The target is an AlpA family phage regulatory protein from Sutterellaceae, and the sequence here may be one domain of it: MEKPAVIKGTLRTAKGTKRVEVPANWNAGRIALTVYQVAIITGMGVSTVWRRVKLDPEFSRPRVLSPQRTVWFSDEVAEWMNRAPVDFGKGEAFRDTVWRSFTNPRYREELLDYCIRTGVIKPERVEHFLNDIERYRFGSSPS
The binder is a 70-residue minibinder of three helices, which starts as: MEAVEEGLRFYEENASRFSREQAIRYLKNLPARLFKAFQDLLEAGRASDSSYREFFELLFRIGERLDEAR

Predicted structure:
Amino acid sequence: MEKPAVIKGTLRTAKGTKRVEVPANWNAGRIALTVYQVAIITGMGVSTVWRRVKLDPEFSRPRVLSPQRTVWFSDEVAEWMNRAPVDFGKGEAFRDTVWRSFTNPRYREELLDYCIRTGVIKPERVEHFLNDIERYRFGSSPS
Amino acid sequence: MEAVEEGLRFYEENASRFSREQAIRYLKNLPARLFKAFQDLLEAGRASDSSYREFFELLFRIGERLDEAR
Repeated sequence: MEKPAVIKGTLRTAKGTKRVEVPANWNAGRIALTVYQVAIITGMGVSTVWRRVKLDPEFSRPRVLSPQRTVWFSDEVAEWMNRAPVDFGKGEAFRDTVWRSFTNPRYREELLDYCIRTGVIKPERVEHFLNDIERYRFGSSPS
Repeated sequence: MEAVEEGLRFYEENASRFSREQAIRYLKNLPARLFKAFQDLLEAGRASDSSYREFFELLFRIGERLDEAR
């Protein structure tokens, strides 16, 4: 029989939690998506979607289908997600370095050094930070 | 950090609907949100042991999903 044609996502907004239904086949063909649906399928917040419209010429352009209906076409959003990441400056390269260092224990010192230099971790919190890593790896179950 | 957990859960529940490149792009959007949220806690003086634990647990979990996607 007919299975559900949507999947559910959740956004945290200033007004609280918003549940959003996304077409299950968003990755096939062209479907008109709201900004909320775009946020869900891209892993971005709504404000970030608008910021990318303003600042990232490679991001899908919204279309006005009627005076009060602005949408993104799903195939354009999907294509943007499939492209090799465009460097948004040094921040994207940093995140890749952090992932490599964090998932590979031999790069852990590189991660810590970077976090201290960039101010993510204050020097006086370094010992606490290391203890949390140790407790996570050896003293806690993953949730 | 709740918004990041929600985003990660959405991916985990729907991973089969993402191509490899889409999964990587999606998952790479989450760390910036996580760092921002944690930095806000640090600047407000509200970071606790549980905040650090949650930060690392989410960061590890995102990394695991990214390793699986690559």

The site combines several parts of the target. A strand runs from V6 to R12, with a greasy start and a positively charged end. Beside it lie the loop residues W26 and N27, the helix residues I40, I41 and T42, and the turn at G43 and M44. W80, M81 and N82 end another helix, and F94, V120, R125, F129 and Y136 extend the surface. The binder's helix 1 covers the strand, helix 2 crosses the middle, and helix 3 reaches the far side. Every structure and every outcome below is computed, so each verdict is a forecast about binding and not a laboratory result. Each round changes the running best, which is replaced only when a variant is predicted to beat it.

What happens at the end of helix 1 with R17→E? The swap is expected to hurt badly, and the running best stays. R17's side chain packs on the target's I7 and A24 and hydrogen-bonds A24's backbone, while R17's own backbone bonds N27. With E17 the model finds no binding pose it trusts. Glutamate is shorter and reverses the charge, so it probably cannot replace what arginine does here.

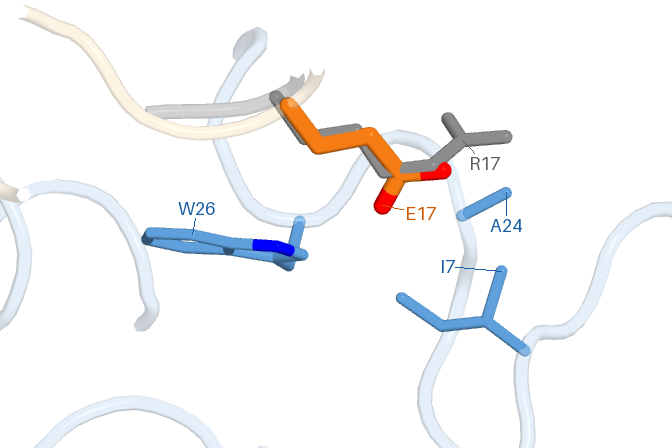
R17→E near the target's I7, A24 and W26, with the old side chain gray, the new one orange, the target's residues blue, and the variant laid onto the earlier pose. The close-ups each come from a single predicted structure, whose polar contacts are dashed; the text follows the consensus of the predictions, so the two can differ.

What does Y26→H do in the middle of helix 2? It comes out far behind in the prediction, so Y26 is kept. The tyrosine packs on the target's I41, T42, G43 and M81, a largely greasy pocket. The histidine variant has no reliable predicted pose. A smaller, more polar ring is likely a poor substitute for tyrosine in these surroundings.

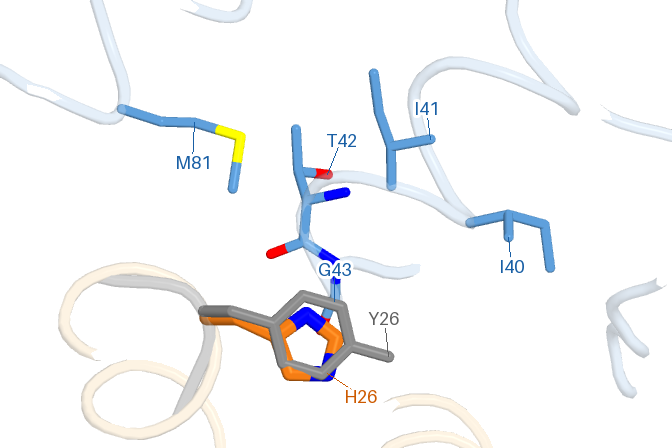
Y26→H, laid onto the earlier pose, with the target's I40, I41, T42, G43 and M81.

What if two helix 1 residues facing the strand change together, F10→Q and N14→Y? The pair is predicted to be strongly deleterious and is dropped. F10 packs on the target's I7, K8, G9 and I40, and N14 packs on I7. Neither replacement can be placed with confidence. Polar glutamine may suit the greasy I7 and I40 poorly, but the round cannot say which swap does the damage.

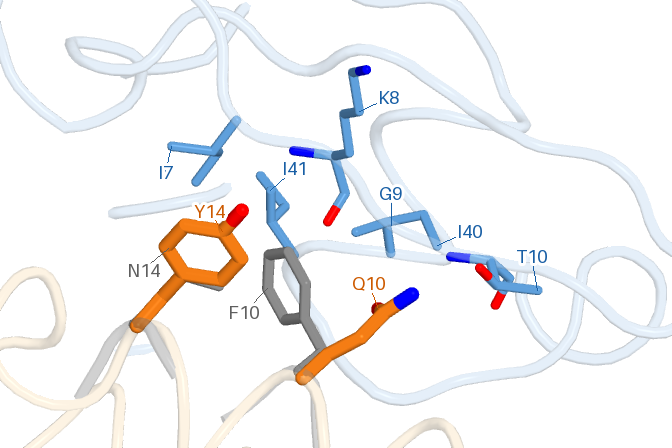
F10→Q and N14→Y, laid onto the earlier pose, with the target's I7, K8, G9, T10, I40 and I41.

Does the length of an acidic side chain matter at the start of helix 1, in E2→D? The modelled interaction gets weaker, and E2 stays. Both residues pack on the target's R12 and form a salt bridge with it, so the local contact survives. The pose shifts, however, and on helix 3 Y52 loses R125 and E57 loses Y136. Aspartate is one carbon shorter, and holding R12 may pull the binder slightly out of place.

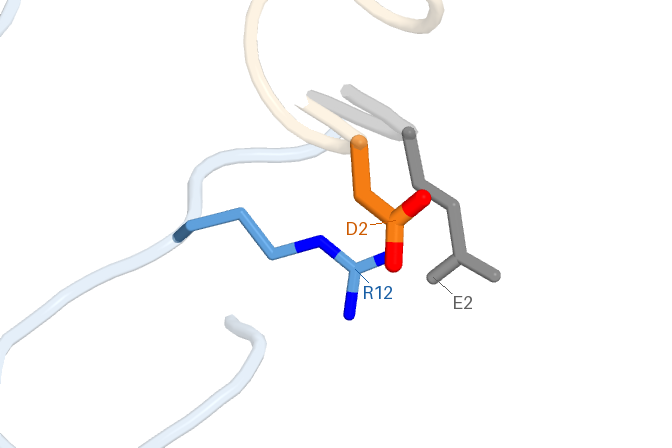
E2→D beside the target's R12.

How does the design respond to F10→S on helix 1 combined with E57→G on helix 3? It is expected to be hurt severely, and neither swap is carried forward. F10 covers I7, K8, G9 and I40 of the target, while E57 packs on Y136. The variant again lacks a dependable pose. Serine gives up nearly all of phenylalanine's greasy bulk, a plausible part of the trouble, though the glycine cannot be cleared.

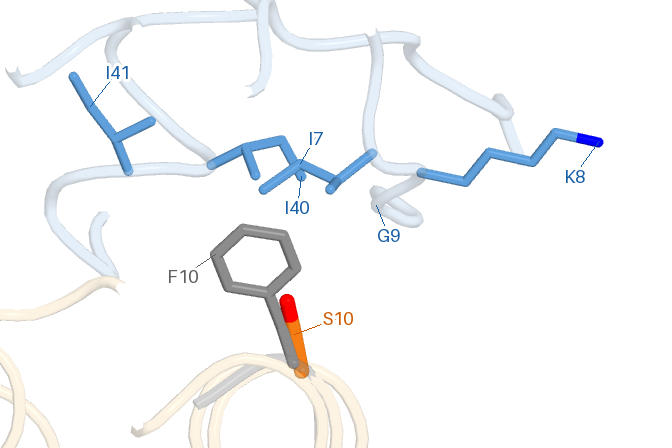
F10→S, laid onto the earlier pose, with the target's I7, K8, G9, I40 and I41.

What about D49→P on helix 3? This one falls behind in the prediction, and D49 remains. The aspartate has only slight contact with the target's H128 and D132, and P49 has no lasting contact at all. The pose moves, and P31 loses W99 while Y52 loses R125. Proline often fits poorly within a helix, so the harm may come through the binder's own shape.

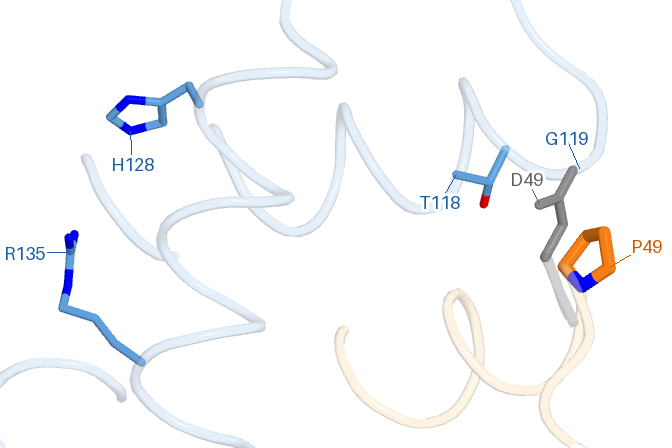
D49→P with the target's T118, G119, H128 and R135.

And two more helix 3 swaps, F55→G and D67→H? Together they are predicted to be strongly deleterious, and the running best is unchanged. F55 has no steady contact with the target, and D67 only grazes T103, so lost contacts do not account for the result. The model simply loses confidence in the pose. Glycine makes helices more flexible, which may matter, but the two swaps are not separated.

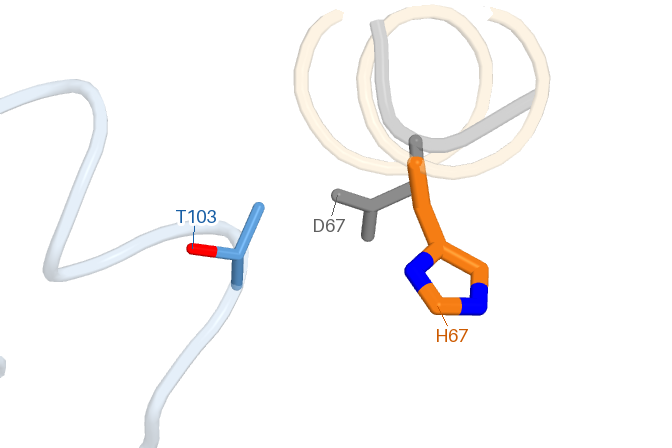
D67→H near the target's T103.

What follows from reversing a charge on helix 2, with E21→R? The swap is expected to help, and R21 joins the running best. E21 packs on the target's N82. R21 keeps that contact and adds a hydrogen bond from its side chain to the backbone of A84. The pose shifts, and P31 and I62 both let go of W99. Arginine's greater length probably lets it reach A84.

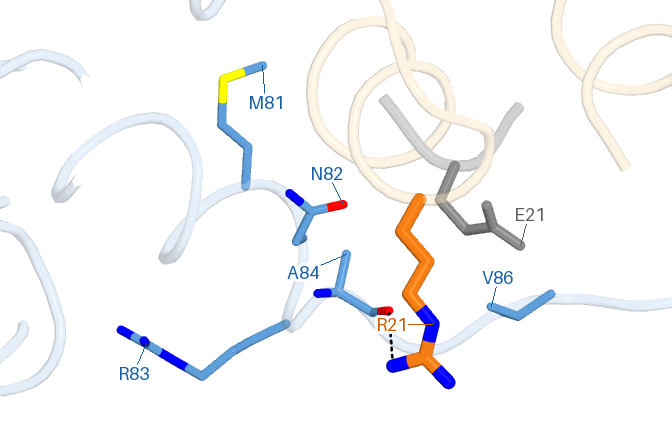
E21→R with the target's M81, N82, R83, A84 and V86.

Can an aromatic ring serve further along helix 2, in R33→Y? The prediction puts it behind, so R33 stays. The arginine's side chain hydrogen-bonds the backbone of the target's G43 and packs on M44. Y33 still packs on M44 and adds T48, both by packing and by a hydrogen bond, and F35 gains Y114 and V120. The lost bond to G43 may outweigh these gains, but the contacts alone do not settle it.

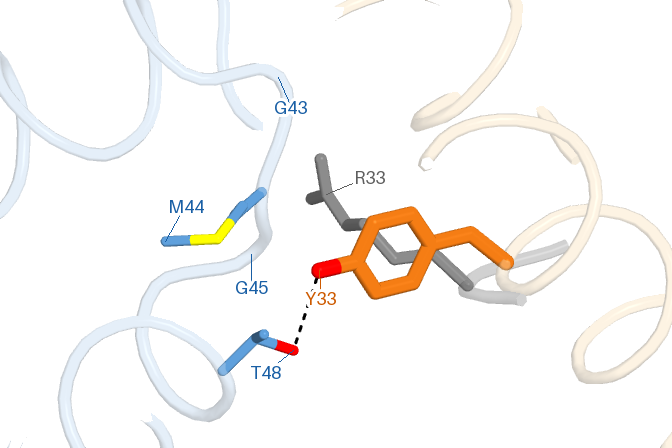
R33→Y with the target's G43, M44, G45 and T48.

What do two modest greasy swaps do, F18→I in the loop after helix 1 and I24→L on helix 2? The modelled interaction gets much weaker, and both are left behind. F18 packs on the target's W26 and M81, whereas I24 makes only light contact with P85. No trustworthy pose emerges for the pair. Isoleucine lacks the flat ring that can lie against W26, which makes F18 the likelier culprit, though not a proven one.

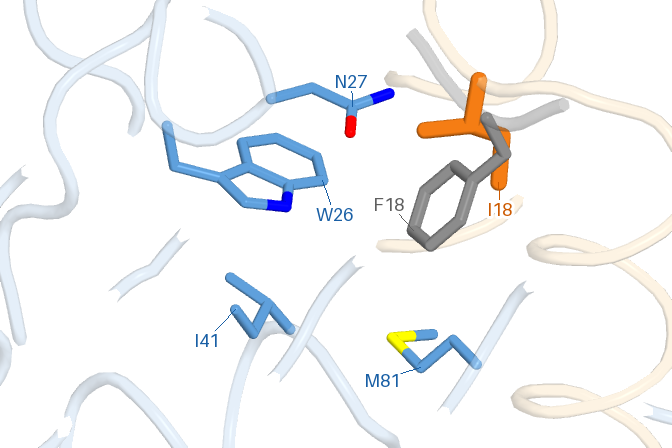
F18→I, laid onto the earlier pose, with the target's W26, N27, I41 and M81.

What if the charge on helix 2 gives way to a ring, in R25→F? This comes out ahead in the prediction, and F25 enters the running best. R25 packs on the target's W80, M81 and A84 and hydrogen-bonds W80's backbone. F25 gives up that bond, keeps the packing and adds T42. K28 gains a bond to V86's backbone, while F18 and Y26 lose M81 and N29 loses M44. An aromatic side chain probably suits W80 and M81 well enough to repay the losses.

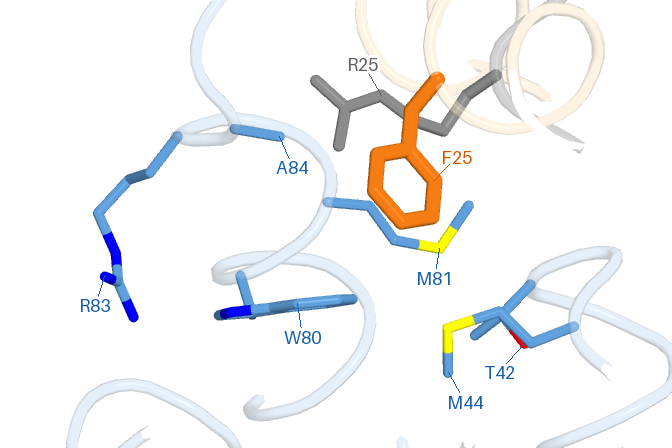
R25→F with the target's T42, M44, W80, M81, R83 and A84.

Can methionine stand in for two greasy residues at once, F18→M in the loop and L42→M on helix 2? The pair is expected to hurt a great deal, and neither is kept. M18 still packs on the target's W26, but M42 loses V120. Elsewhere F35 gains V120, F56 gains F102, and E2 no longer packs on R12. These mixed changes do not explain so large a drop, and the blame cannot be divided.

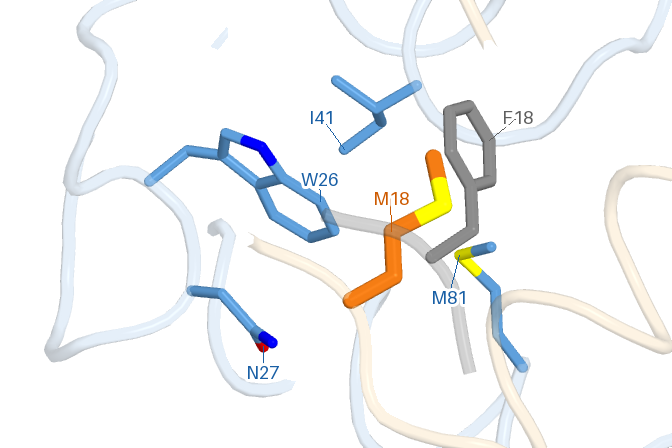
F18→M with the target's W26, N27, I41 and M81.

Position 21 now holds arginine; what does R21→S do there? It is predicted to be deleterious, and R21 stays. Both residues pack on the target's N82, so that contact does not tell them apart. The pose shifts, and K28 loses its bond to the backbone of V86. Serine is short and uncharged, and probably offers less at this edge of the site.

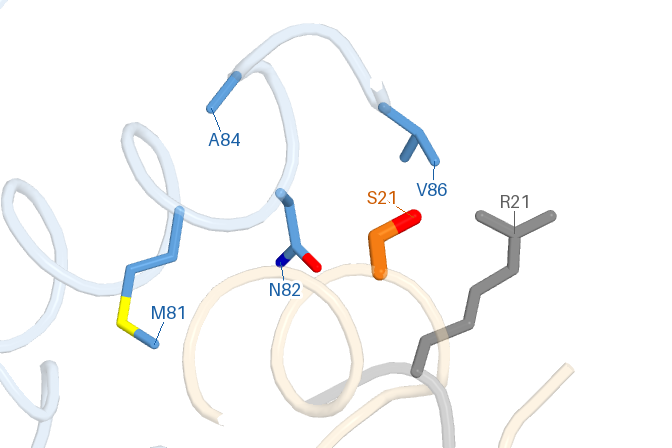
R21→S with the target's M81, N82, A84 and V86.

What does a polar side chain do near the end of helix 2, in L42→Q? The swap is predicted to be neutral, and without a gain the running best keeps L42. Leucine packs on the target's V120. Glutamine packs there too and hydrogen-bonds V120's backbone through its side chain, and F60 gains Y136 while K28 loses V86. The new bond may roughly offset the loss of a greasier side chain.

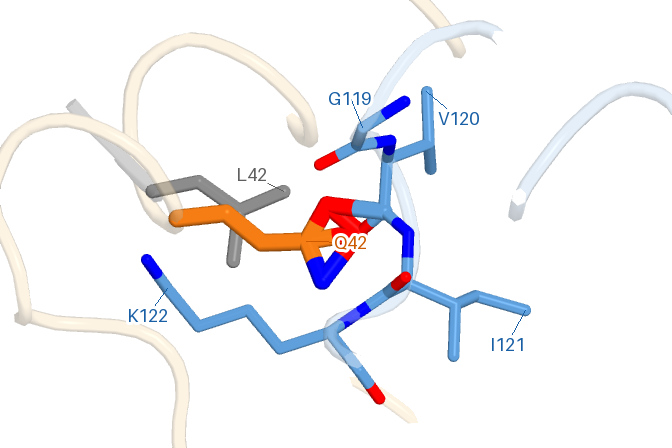
L42→Q with the target's G119, V120, I121 and K122.

What if helix 1 gets a smaller greasy residue and helix 2 a larger one, F10→V with P31→F? The modelled interaction gets stronger, and both swaps are carried forward. V10 only lightly touches I7, K8, G9 and I40, which F10 had covered. P31 packs on the target's V98, and F31 packs on F94 instead. E6 now hydrogen-bonds T10, F18 regains M81, and R17 loses its bond to A24's backbone. Two aromatic rings meeting at F94 may help, but the credit belongs to the pair.

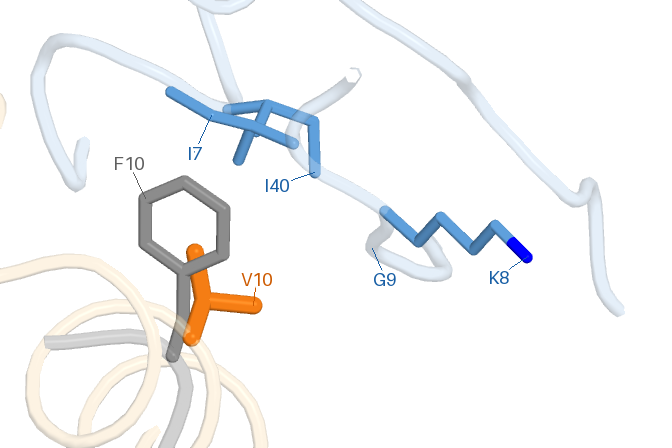
F10→V with the target's I7, K8, G9 and I40.

And a trimmed polar residue on helix 2, Q22→S? It is expected to hurt, and Q22 stays. Glutamine's side chain hydrogen-bonds the target's N27 and the backbone of A78, and packs on M81 and N82. S22 keeps M81 and bonds N82, but loses N27 and A78, and F18 loses M81. Serine is probably too short to make the same connections.

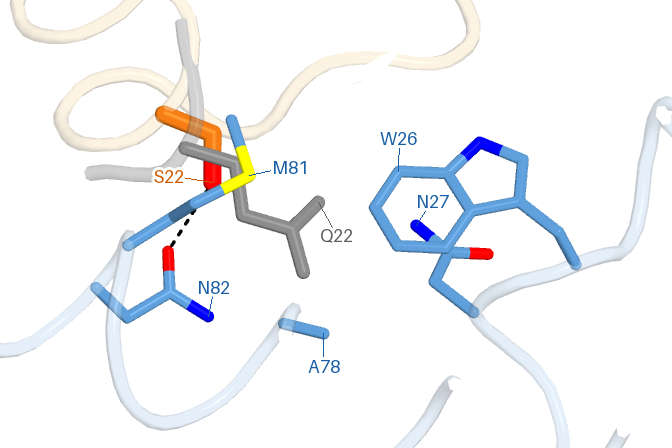
Q22→S with the target's W26, N27, A78, M81 and N82.

The overall best is therefore the running best from the F10→V and P31→F round, which also carries E21→R and R25→F. It is predicted to bind far better than the start: MEAVEEGLRVYEENASRFSRRQAIFYLKNLFARLFKAFQDLLEAGRASDSSYREFFELLFRIGERLDEAR

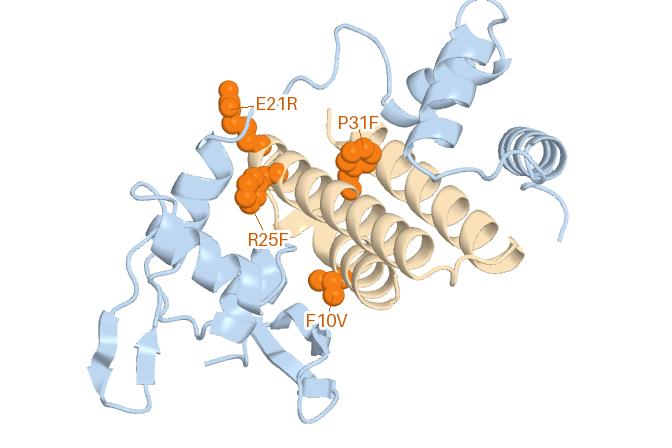
The whole final complex, with the target pale blue, the binder pale orange, and the side chains that differ from the start shown as orange spheres.

What does this target want from a binder? The predictions favor an aromatic core on helix 2. Y26 sits against I41, T42 and G43, and F25 against W80, M81 and A84. F31 against F94 looks promising, though it was tested only alongside F10→V. In the loop, F18 on W26 and M81 is best left alone, since both replacements came out far behind, each with a partner swap.

Around that core, long polar side chains do the linking. R17 holds the I7 and A24 edge, where a negative charge is to be avoided. Q22 connects to N27 and A78, and serine falls short. R33 bonds G43's backbone, and tyrosine is no equal there. At position 21, arginine is favored over both glutamate and serine. At position 2, glutamate is the better partner for R12, even though aspartate also forms the salt bridge.

Position 10 is subtler. Valine is accepted as part of a helpful pair, while glutamine and serine appear only in pairs that fail, so a greasy residue is the safer choice. Position 42, against V120, tolerates leucine or glutamine about equally. On helix 3, proline at position 49 is best avoided, and glycine at 55 or 57 is suspect but never tested alone. Residues with little target contact can still matter, perhaps because they hold the binder in shape.